# Side-chain swaps in a minibinder against a carboxypeptidase regulatory-like domain protein

The target is a carboxypeptidase regulatory-like domain protein from Bacteriovorax sp. DB6_IX.

Target sequence, possibly a single domain of the protein: MFIALFTTSLLAAPIKGKLYAETKCLKEDTGQLFIAAKSKLIYQIELPPRGSFQVDLPAGEYRVSYIMKNGCSANQTITHKNKAQSMGLKVRK

Starting binder sequence: QPKIPLSYAELVEFFLAGQDSDSPEFTREVIRLLENSYVSPGKEDWKEAFIKVLKERVKELEEAAQ

Co-folded model of the target and the binder:
């Protein structure tokens, strides 16, 4: 029947994220965003310190880390459900 | 003393393991490993940034135990 087809929509849902960087962090123009589960890298995305991202992930526990060469960083663990989710990371020294 | 060569991918893997640990002792061992490593010249700044983040992680873990 169609139960299996509708359960495919539960395999992943989007996470939309926004980086909010202190002005001192803007002396560099980019950094690296890492999204991992249990230390396993899933996404690595190059982003500016006030950039945005969107990724699709199944329900689970994730660590989202952003690091810049100048030492500015942000780090947050999240619990993701089977629905769209938004998050913000505060990038600071 | 010869330092351990690491690829950027290995550097990232060690960083993620150290950041995800709840053991300050384990995270300190990762820091020590990274301090005794070398990477290509274009990646040494990344290694230093990762070490800084891991040192803050150790501080967080020790403060949470208070």
């Amino acid at each position: 029947m169609f139960i299996a087809l509708f359960t495919t929509s539960l395999l992943a849902a989007p996470i939309k994220g926004k980086l909010y960087a202190e002005t001192k962090c803007l002396k560099e123009d980019t950094g690296q965003l890492f999204i991992a589960a249990k230390s396993k890298l899933i996404y690595q995305i190059e982003l500016p310190p006030r950039g945005s991202f969107q990724v699709d992930l199944p329900a689970g526990e994730y660590r989202v880390s952003y690091i810049m060469k100048n030492g500015c960083s942000a780090n947050q663990t999240i619990t993701h459900k089977n629905k769209a989710q938004s998050m913000g990371l505060k990038v600071r020294k | 003393q010869p330092k351990i060569p690491l690829s950027y991918a290995e550097l990232v893997e060690f960083f993620l393991a150290g950041q995800d640990s709840d053991s300050p002792e384990f995270t300190r061992e990762v820091i020590r490993l990274l301090e005794n490593s070398y990477v290509s010249p274009g990646k040494e700044d990344w290694k230093e940034a990762f070490i800084k983040v891991l040192k803050e992680r150790v501080k967080e873990l020790e403060e949470a135990a208070q």

No experiment stands behind the structures or binding outcomes described here; both are computed predictions.

## D20E and R57N

Q: Do D20E and R57N together push the binder's affinity up or down?

A: Neither way, the prediction suggests, so the starting binder remains the working design. In binder helix 1, the longer Glu20 keeps Asp20's salt bridge to target Arg63 but loses its hydrogen bond to target Ser39. In helix 3, Asn57 removes a positive charge from beside that same arginine. A lost bond and a relieved repulsion may cancel out.

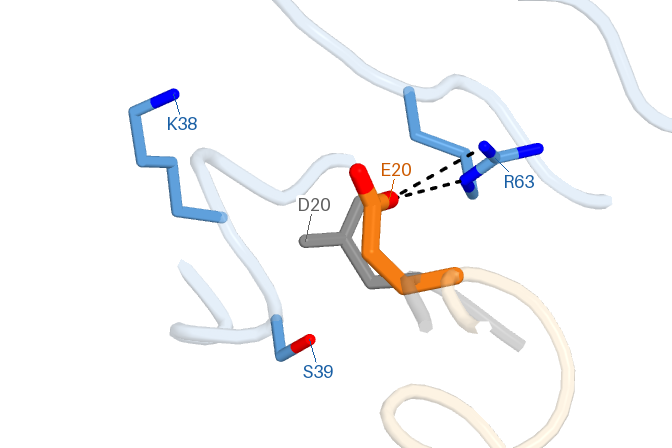
D20E, with the old side chain in gray, the new one in orange, and target Lys38, Ser39 and Arg63 in blue. In every panel, a dashed line is a polar contact in that particular model; the discussion ignores those that don't recur across predictions.

## L16P and Q19L

Q: Weaker or stronger: the binder with L16P and Q19L?

A: Weaker, by prediction. Pro16 still meets target Phe34 and Leu41 but, unlike leucine, misses Ala36. Leu19 lies against target Arg63 and Asn75 and cannot make glutamine's hydrogen bond to Ser65. Proline may also distort the helix, so either swap could be responsible.

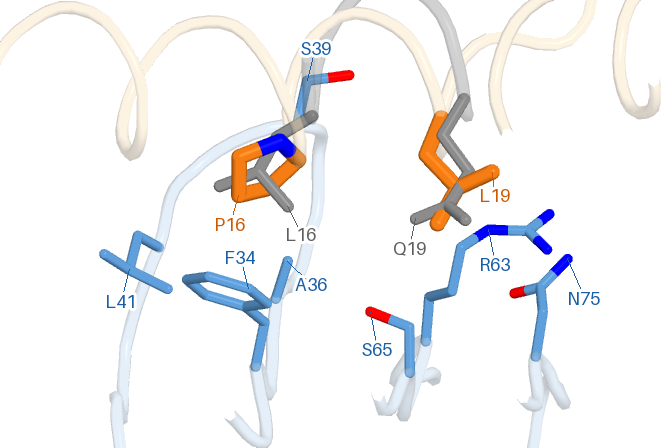
L16P and Q19L beside target Phe34, Ala36, Leu41, Arg63, Ser65 and Asn75.

## Q19H and D20N

Q: What affinity change is expected for the candidate with Q19H and D20N?

A: A large decrease. His19 rests on target Asn75, giving up glutamine's contacts with Arg63 and Ser65. Neutral Asn20 hydrogen-bonds to target Arg63 in place of the salt bridge and loses the bond to Ser39. Disturbing these neighboring polar links together probably accounts for the drop.

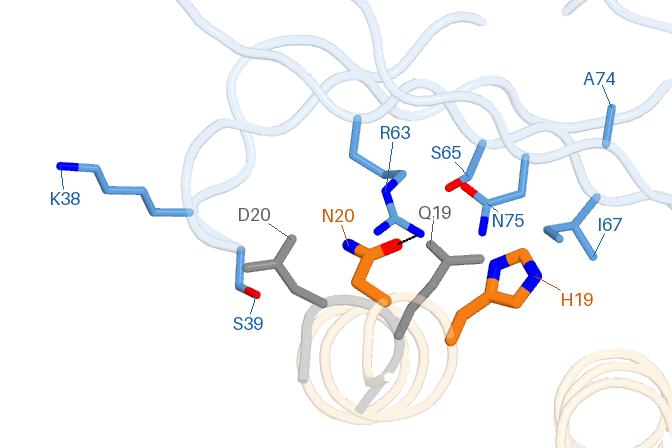
Q19H and D20N with target Ser39, Arg63, Ser65 and Asn75.

## A49G

Q: What is the effect of A49G on binding?

A: Negative, as computed. Binder Ala49 sits against target Lys69, whereas Gly49 only grazes target Ile67, Gly71 and Ser73. Binder Asp20 also loses its salt bridge. The alanine methyl group likely supplies both packing and helix stability.

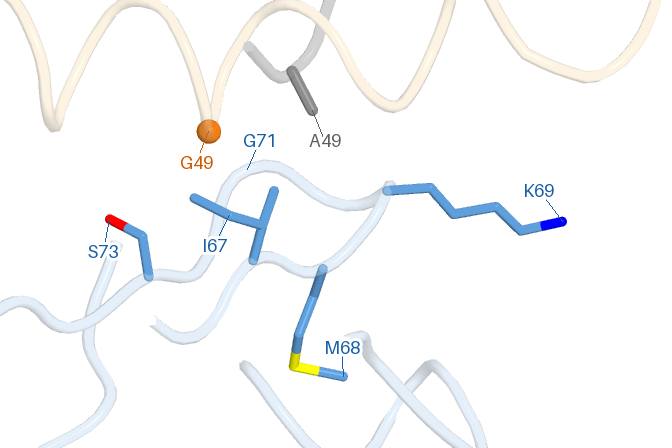
A49G near target Ile67, Lys69, Gly71 and Ser73.

## K52Q

Q: If K52Q goes into the binder, is the complex more or less stable?

A: About equally stable in the prediction, and the swap is not kept. Neither lysine nor glutamine makes a lasting target contact here, which may be why the charge matters little.

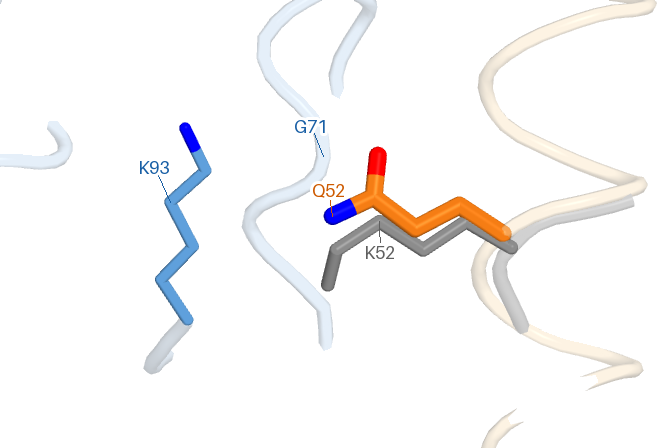
K52Q with target Gly71 and Lys93.

## Q1N and D20N

Q: Before Q1N and D20N go on an order sheet, do they hurt binding?

A: Yes, predicted binding suffers. Binder position 1 lies in a loop and engages the target with neither side chain. Asn20 again trades the salt bridge with target Arg63 for a hydrogen bond and lets go of Ser39, making it the likelier cause, though it is not tested alone.

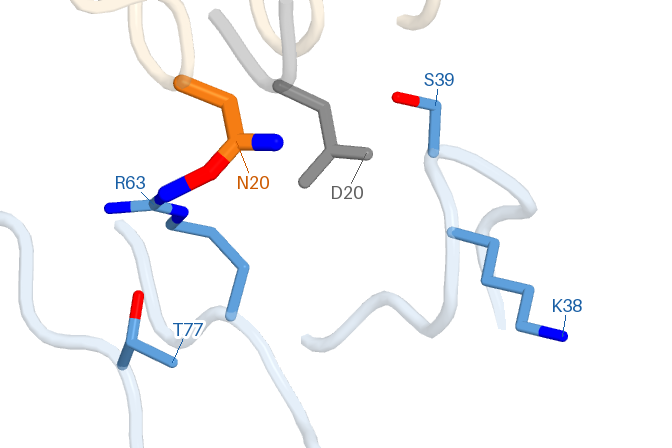
D20N beside target Lys38, Ser39 and Arg63.

## D20L

Q: Which way does D20L push affinity?

A: Down, according to the prediction. Leu20 leans on target Arg63 but can neither pair with its charge nor hydrogen-bond to Ser39. Binder Leu16 also parts from target Leu41. This lone swap suggests that the polar, positively charged patch suits an acid better than a hydrocarbon.

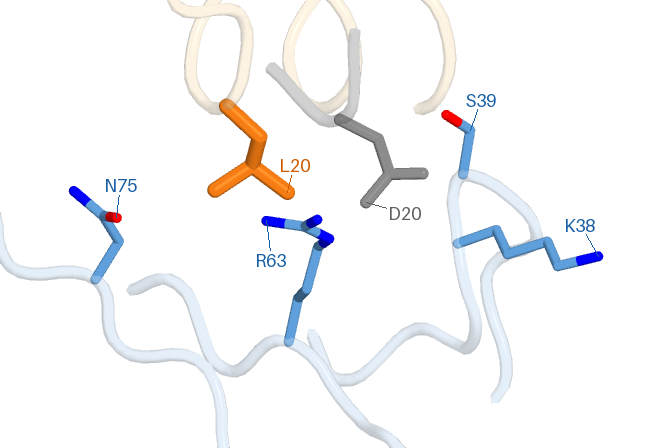
D20L with target Lys38, Ser39, Arg63 and Asn75.

## V12P and D20E

Q: Is binding weaker or stronger with V12P and D20E?

A: It is modelled as weaker. Pro12 keeps valine's contact with target Phe34, while Glu20 bonds to target Ser39 and touches Lys38 and Arg63 without a salt bridge. That missing bridge, or strain from proline within the helix, could explain the loss.

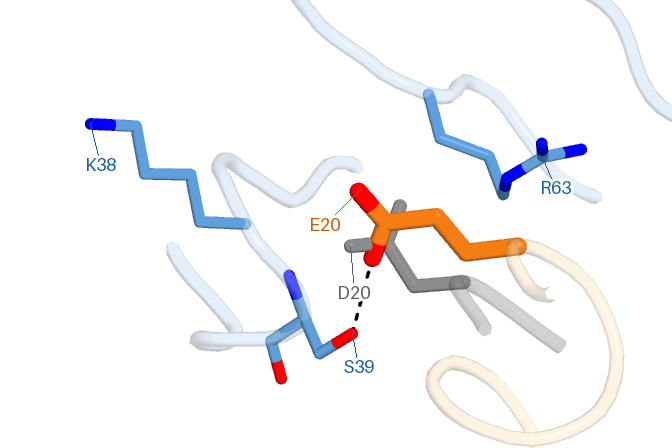
D20E near target Lys38, Ser39 and Arg63.

## D45G and W46Y

Q: What is the expected affinity change with D45G and W46Y?

A: An increase, and this candidate becomes the working design. Gly45 retains little of aspartate's contact with target Lys69. Tyr46 covers target Gln32, Met68 and Lys69, where tryptophan also reaches Gly31 and Ile67. Meanwhile, the backbone of binder Gly42 gains a hydrogen bond to target Lys69. Smaller side chains may let this region settle more comfortably, but neither swap can be credited alone.

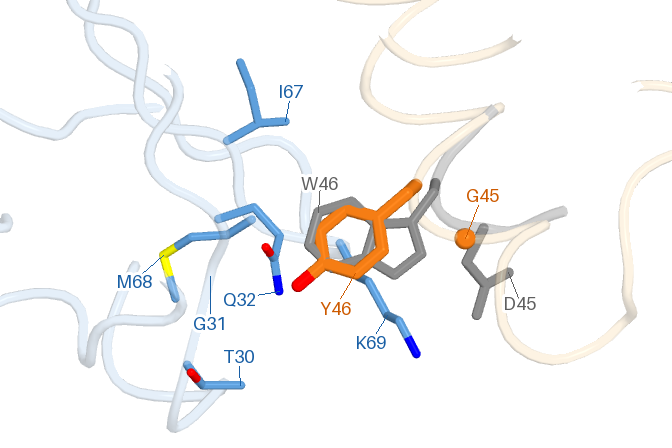
D45G and W46Y beside target Gly31, Gln32, Ile67, Met68 and Lys69.

## A9P

Q: What is the effect of A9P on binding?

A: Positive, by prediction, so A9P joins D45G and W46Y in the working design. The contacts do not explain it: neither Ala9 nor Pro9 holds onto the target, and the hydrogen bonds from binder Asp20 and Gly42 to target Ser39 and Lys69 disappear. Proline is often comfortable in a helix's first turn and may stiffen this one.

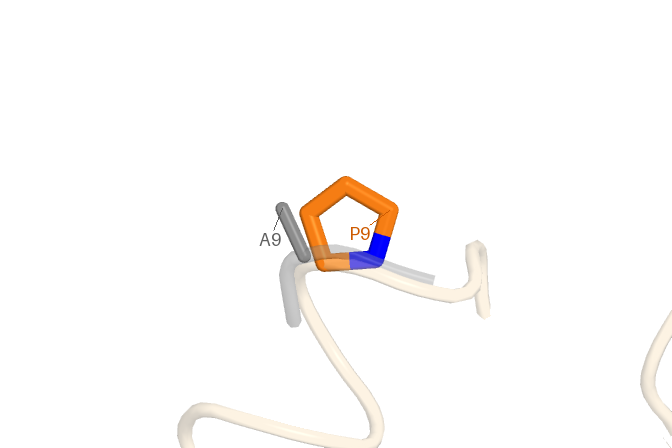
A9P, with no target residue near enough to draw.

## V53L

Q: With V53L, would the complex be more or less stable?

A: Far less stable, as modelled. Binder Val53 only brushes target Ile67 and Ser73, while Leu53 presses on both and on Asn75. However, binder Phe15 leaves target Ile67, and binder Gln19 moves its hydrogen bond from target Ser65 to Asn75. The added bulk seems to displace more useful contacts.

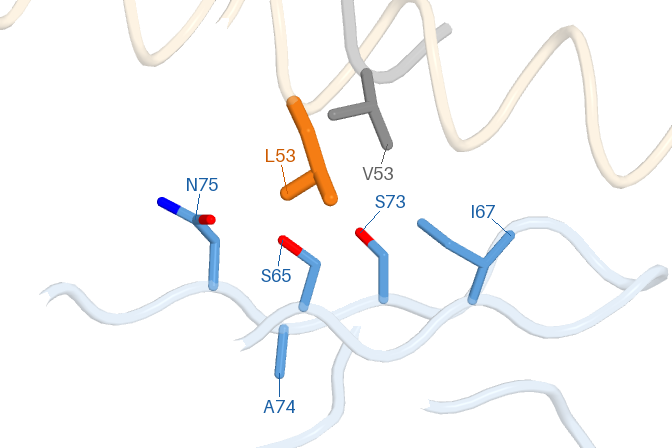
V53L with target Ser65, Ile67, Ser73 and Asn75.

## L16F and D20E

Q: Do L16F and D20E hurt binding to the target?

A: Yes, predicted binding suffers badly. In the working design, Leu16 nestles among target Ala36, Ser39 and Leu41, and Asp20 lies against target Lys38 and Ser39. The candidate cannot be placed reliably on the target, so crowding by the phenyl ring is only a guess.

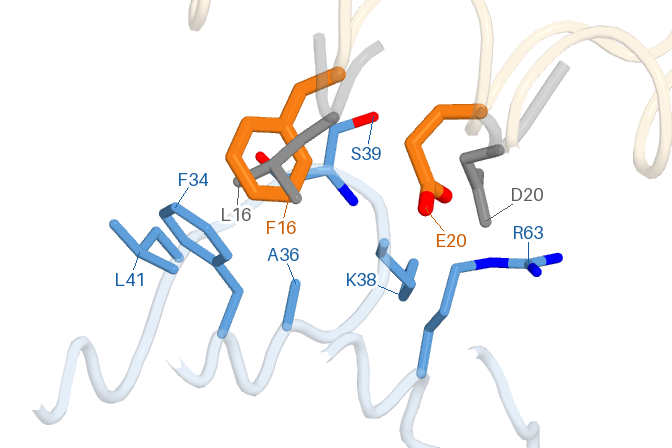
L16F and D20E with target Ala36, Lys38, Ser39 and Leu41.

## R57Q

Q: Would you expect R57Q to move affinity up or down?

A: The prediction goes sharply down. Gln57 only skims target Arg63 and removes the like-charge pairing that Arg57 makes there, which would ordinarily help. Yet binder Leu16 loses target Ala36, and binder Lys52 loses the hydrogen bond it now makes to the backbone of target Gly71. The cost may be indirect and depend on context, since R57N alongside D20E is neutral in the starting binder.

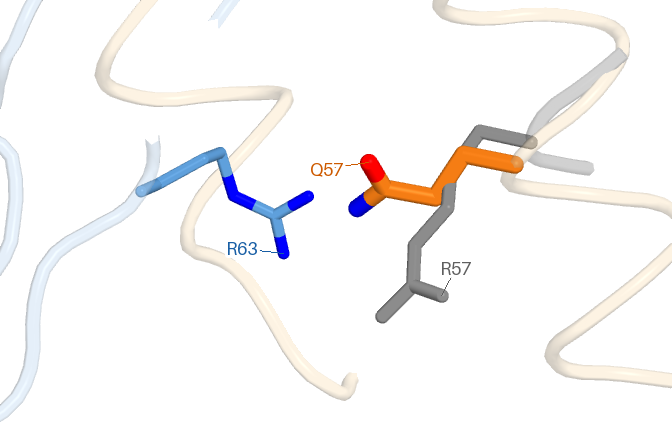
R57Q beside target Arg63.

## L16Y and K52N

Q: Weaker or stronger: the candidate with L16Y and K52N?

A: Much weaker in the prediction, with no trustworthy bound arrangement. The swaps replace the leucine facing target Ala36, Ser39 and Leu41 and the lysine bonded to target Gly71. An aromatic ring may again be too large at binder position 16, but the new contacts are unknown.

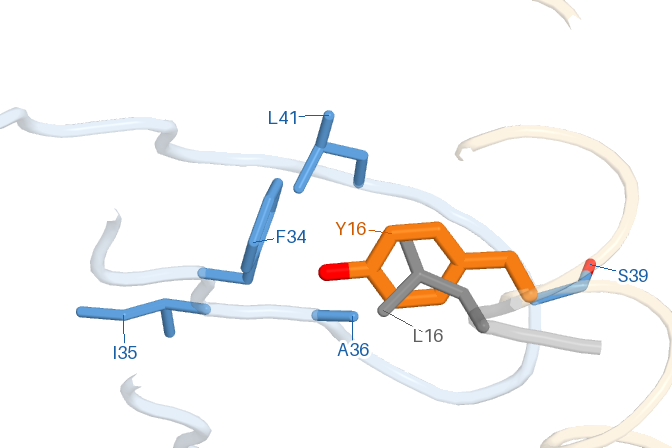
L16Y with target Phe34, Ala36, Ser39 and Leu41.

## Y8A and F50W

Q: What change in affinity is expected from Y8A and F50W?

A: A large decrease, and the binder's placement becomes uncertain. In the working design, Tyr8 lightly touches target Gln32, Phe34 and Gln44, while Phe50 sits on target Phe34 and Ile67. Removing one ring or enlarging the other could spoil the fit around this hydrophobic patch.

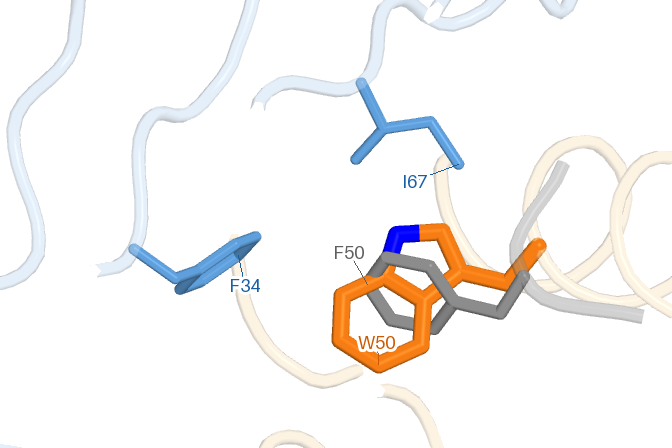
F50W with target Phe34 and Ile67.

## Y8H and D20N

Q: Briefly, how do Y8H and D20N affect binding?

A: Very negatively, as computed. His8 loses tyrosine's light contacts, while Asn20 stays against target Lys38 and Ser39 without aspartate's charge. Binder Phe15 slips from target Ile67 to Ser65, and binder Lys52 releases target Gly71. These wider shifts may add to the cost.

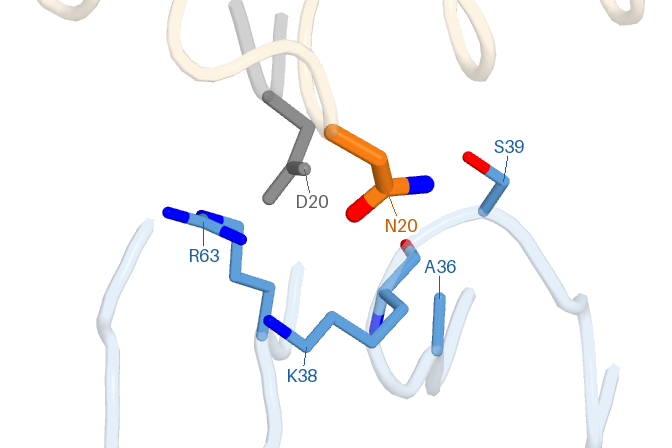
D20N near target Ala36, Lys38, Ser39 and Arg63.

## Y8Q and K52S

Q: If Y8Q and K52S go in, is the complex more or less stable?

A: Less stable, by prediction. Of tyrosine's partners, Gln8 grazes only target Gln44. Ser52, much shorter than lysine, loses the bond to target Gly71, and binder Asp20 comes away from target Lys38 and Ser39. Any of these losses could contribute.

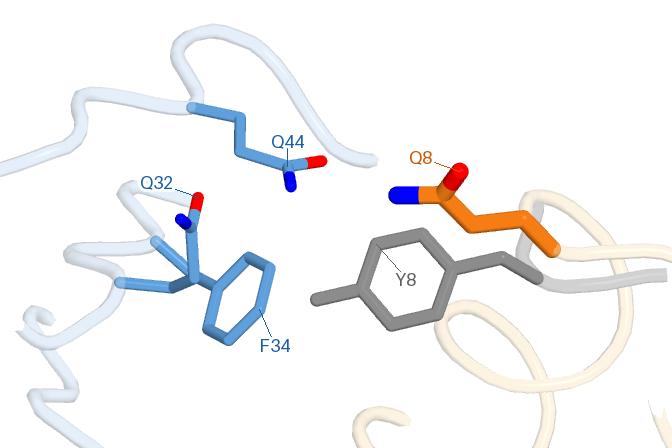
Y8Q beside target Gln32, Phe34 and Gln44.

## Y8K and Y46W

Q: Before anyone orders Y8K with Y46W, does the pair harm binding?

A: Yes, modelled binding falls steeply. Trp46 keeps tyrosine's contacts and adds target Gly31, but Lys8 has no lasting partner, and binder Leu16 and Asp20 lose packing around target Ser39. Losing the Tyr8 ring may matter, although the return to tryptophan could share the blame.

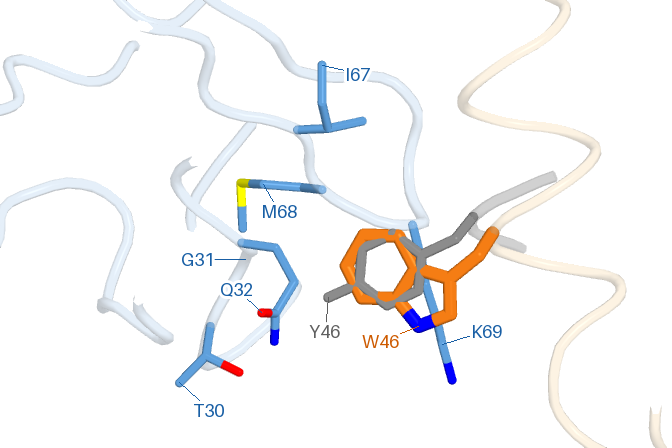
Y46W with target Gly31, Gln32, Ile67, Met68 and Lys69.

## F15W and L16H

Q: Do F15W and L16H push affinity up or down?

A: Down, in the prediction. Trp15 keeps phenylalanine's contact with target Ile67 and adds Phe34 and Ser65. His16 leaves leucine's site at target Ala36, Ser39 and Leu41 for Arg63 and Ser65, taking over binder Gln19's partners. The wider tryptophan contact apparently fails to make up for the vacated site.

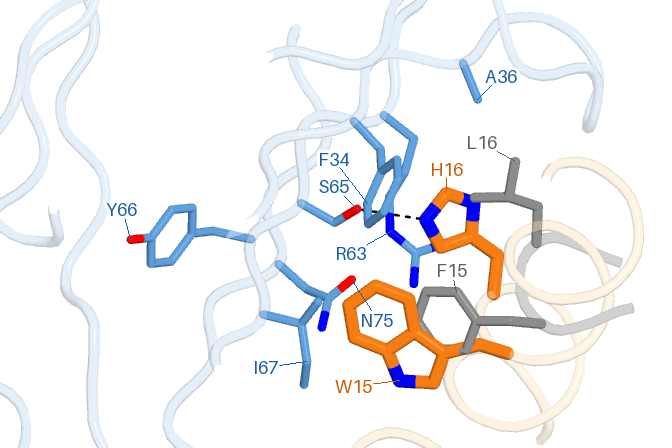
F15W and L16H with target Phe34, Ala36, Arg63, Ser65 and Ile67.

## The design with A9P, D45G and W46Y

The best design overall carries A9P, D45G and W46Y. It is predicted to bind far better than the starting binder, and its interface is modelled with confidence.

Final sequence: QPKIPLSYPELVEFFLAGQDSDSPEFTREVIRLLENSYVSPGKEGYKEAFIKVLKERVKELEEAAQ

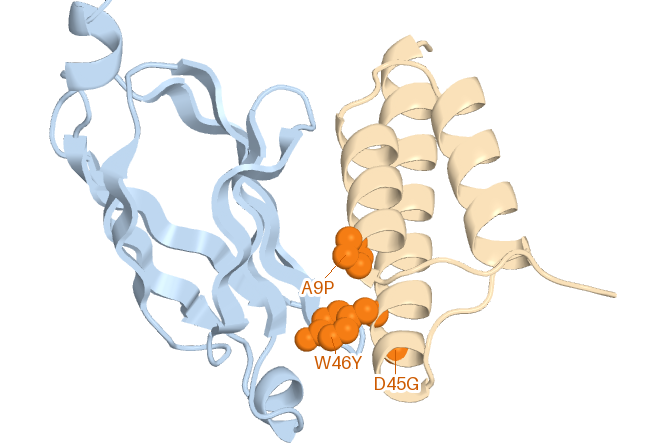
The whole final complex, with the target in pale blue, the binder in pale orange, and side chains that differ from the start as orange spheres.

## What this target wants from a binder

The predictions favor closely fitted hydrophobic side chains over the target's strands. Binder Val12, Phe15 and Phe50 cover target Phe34 and Ile67, while binder Leu16 supplies an aliphatic group beside target Ala36 and Leu41. Binder Tyr46, favored together with Gly45, lays its ring across target Gln32, Ile67, Met68 and Lys69. Nearby in the binder, alanine is preferred to glycine at position 49, and valine to leucine at 53. Binder Pro9 helps without a steady target contact.

At the polar edges, the favored binder has Gln19 to hydrogen-bond with target Ser65, acidic Asp20 beside target Lys38 and Ser39, and Lys52 reaching the backbone of target Gly71. It also keeps its own Arg57, despite the like charge on target Arg63.

The predictions argue against leucine at binder position 20 and glutamine at 57. More tentatively, because these swaps appear only in pairs, they disfavor proline at 12 or 16, aromatic rings at 16, asparagine at 20, tryptophan at 50, and replacing Tyr8 or Gln19. Extra bulk is best avoided where it gains contacts by moving its neighbors off theirs.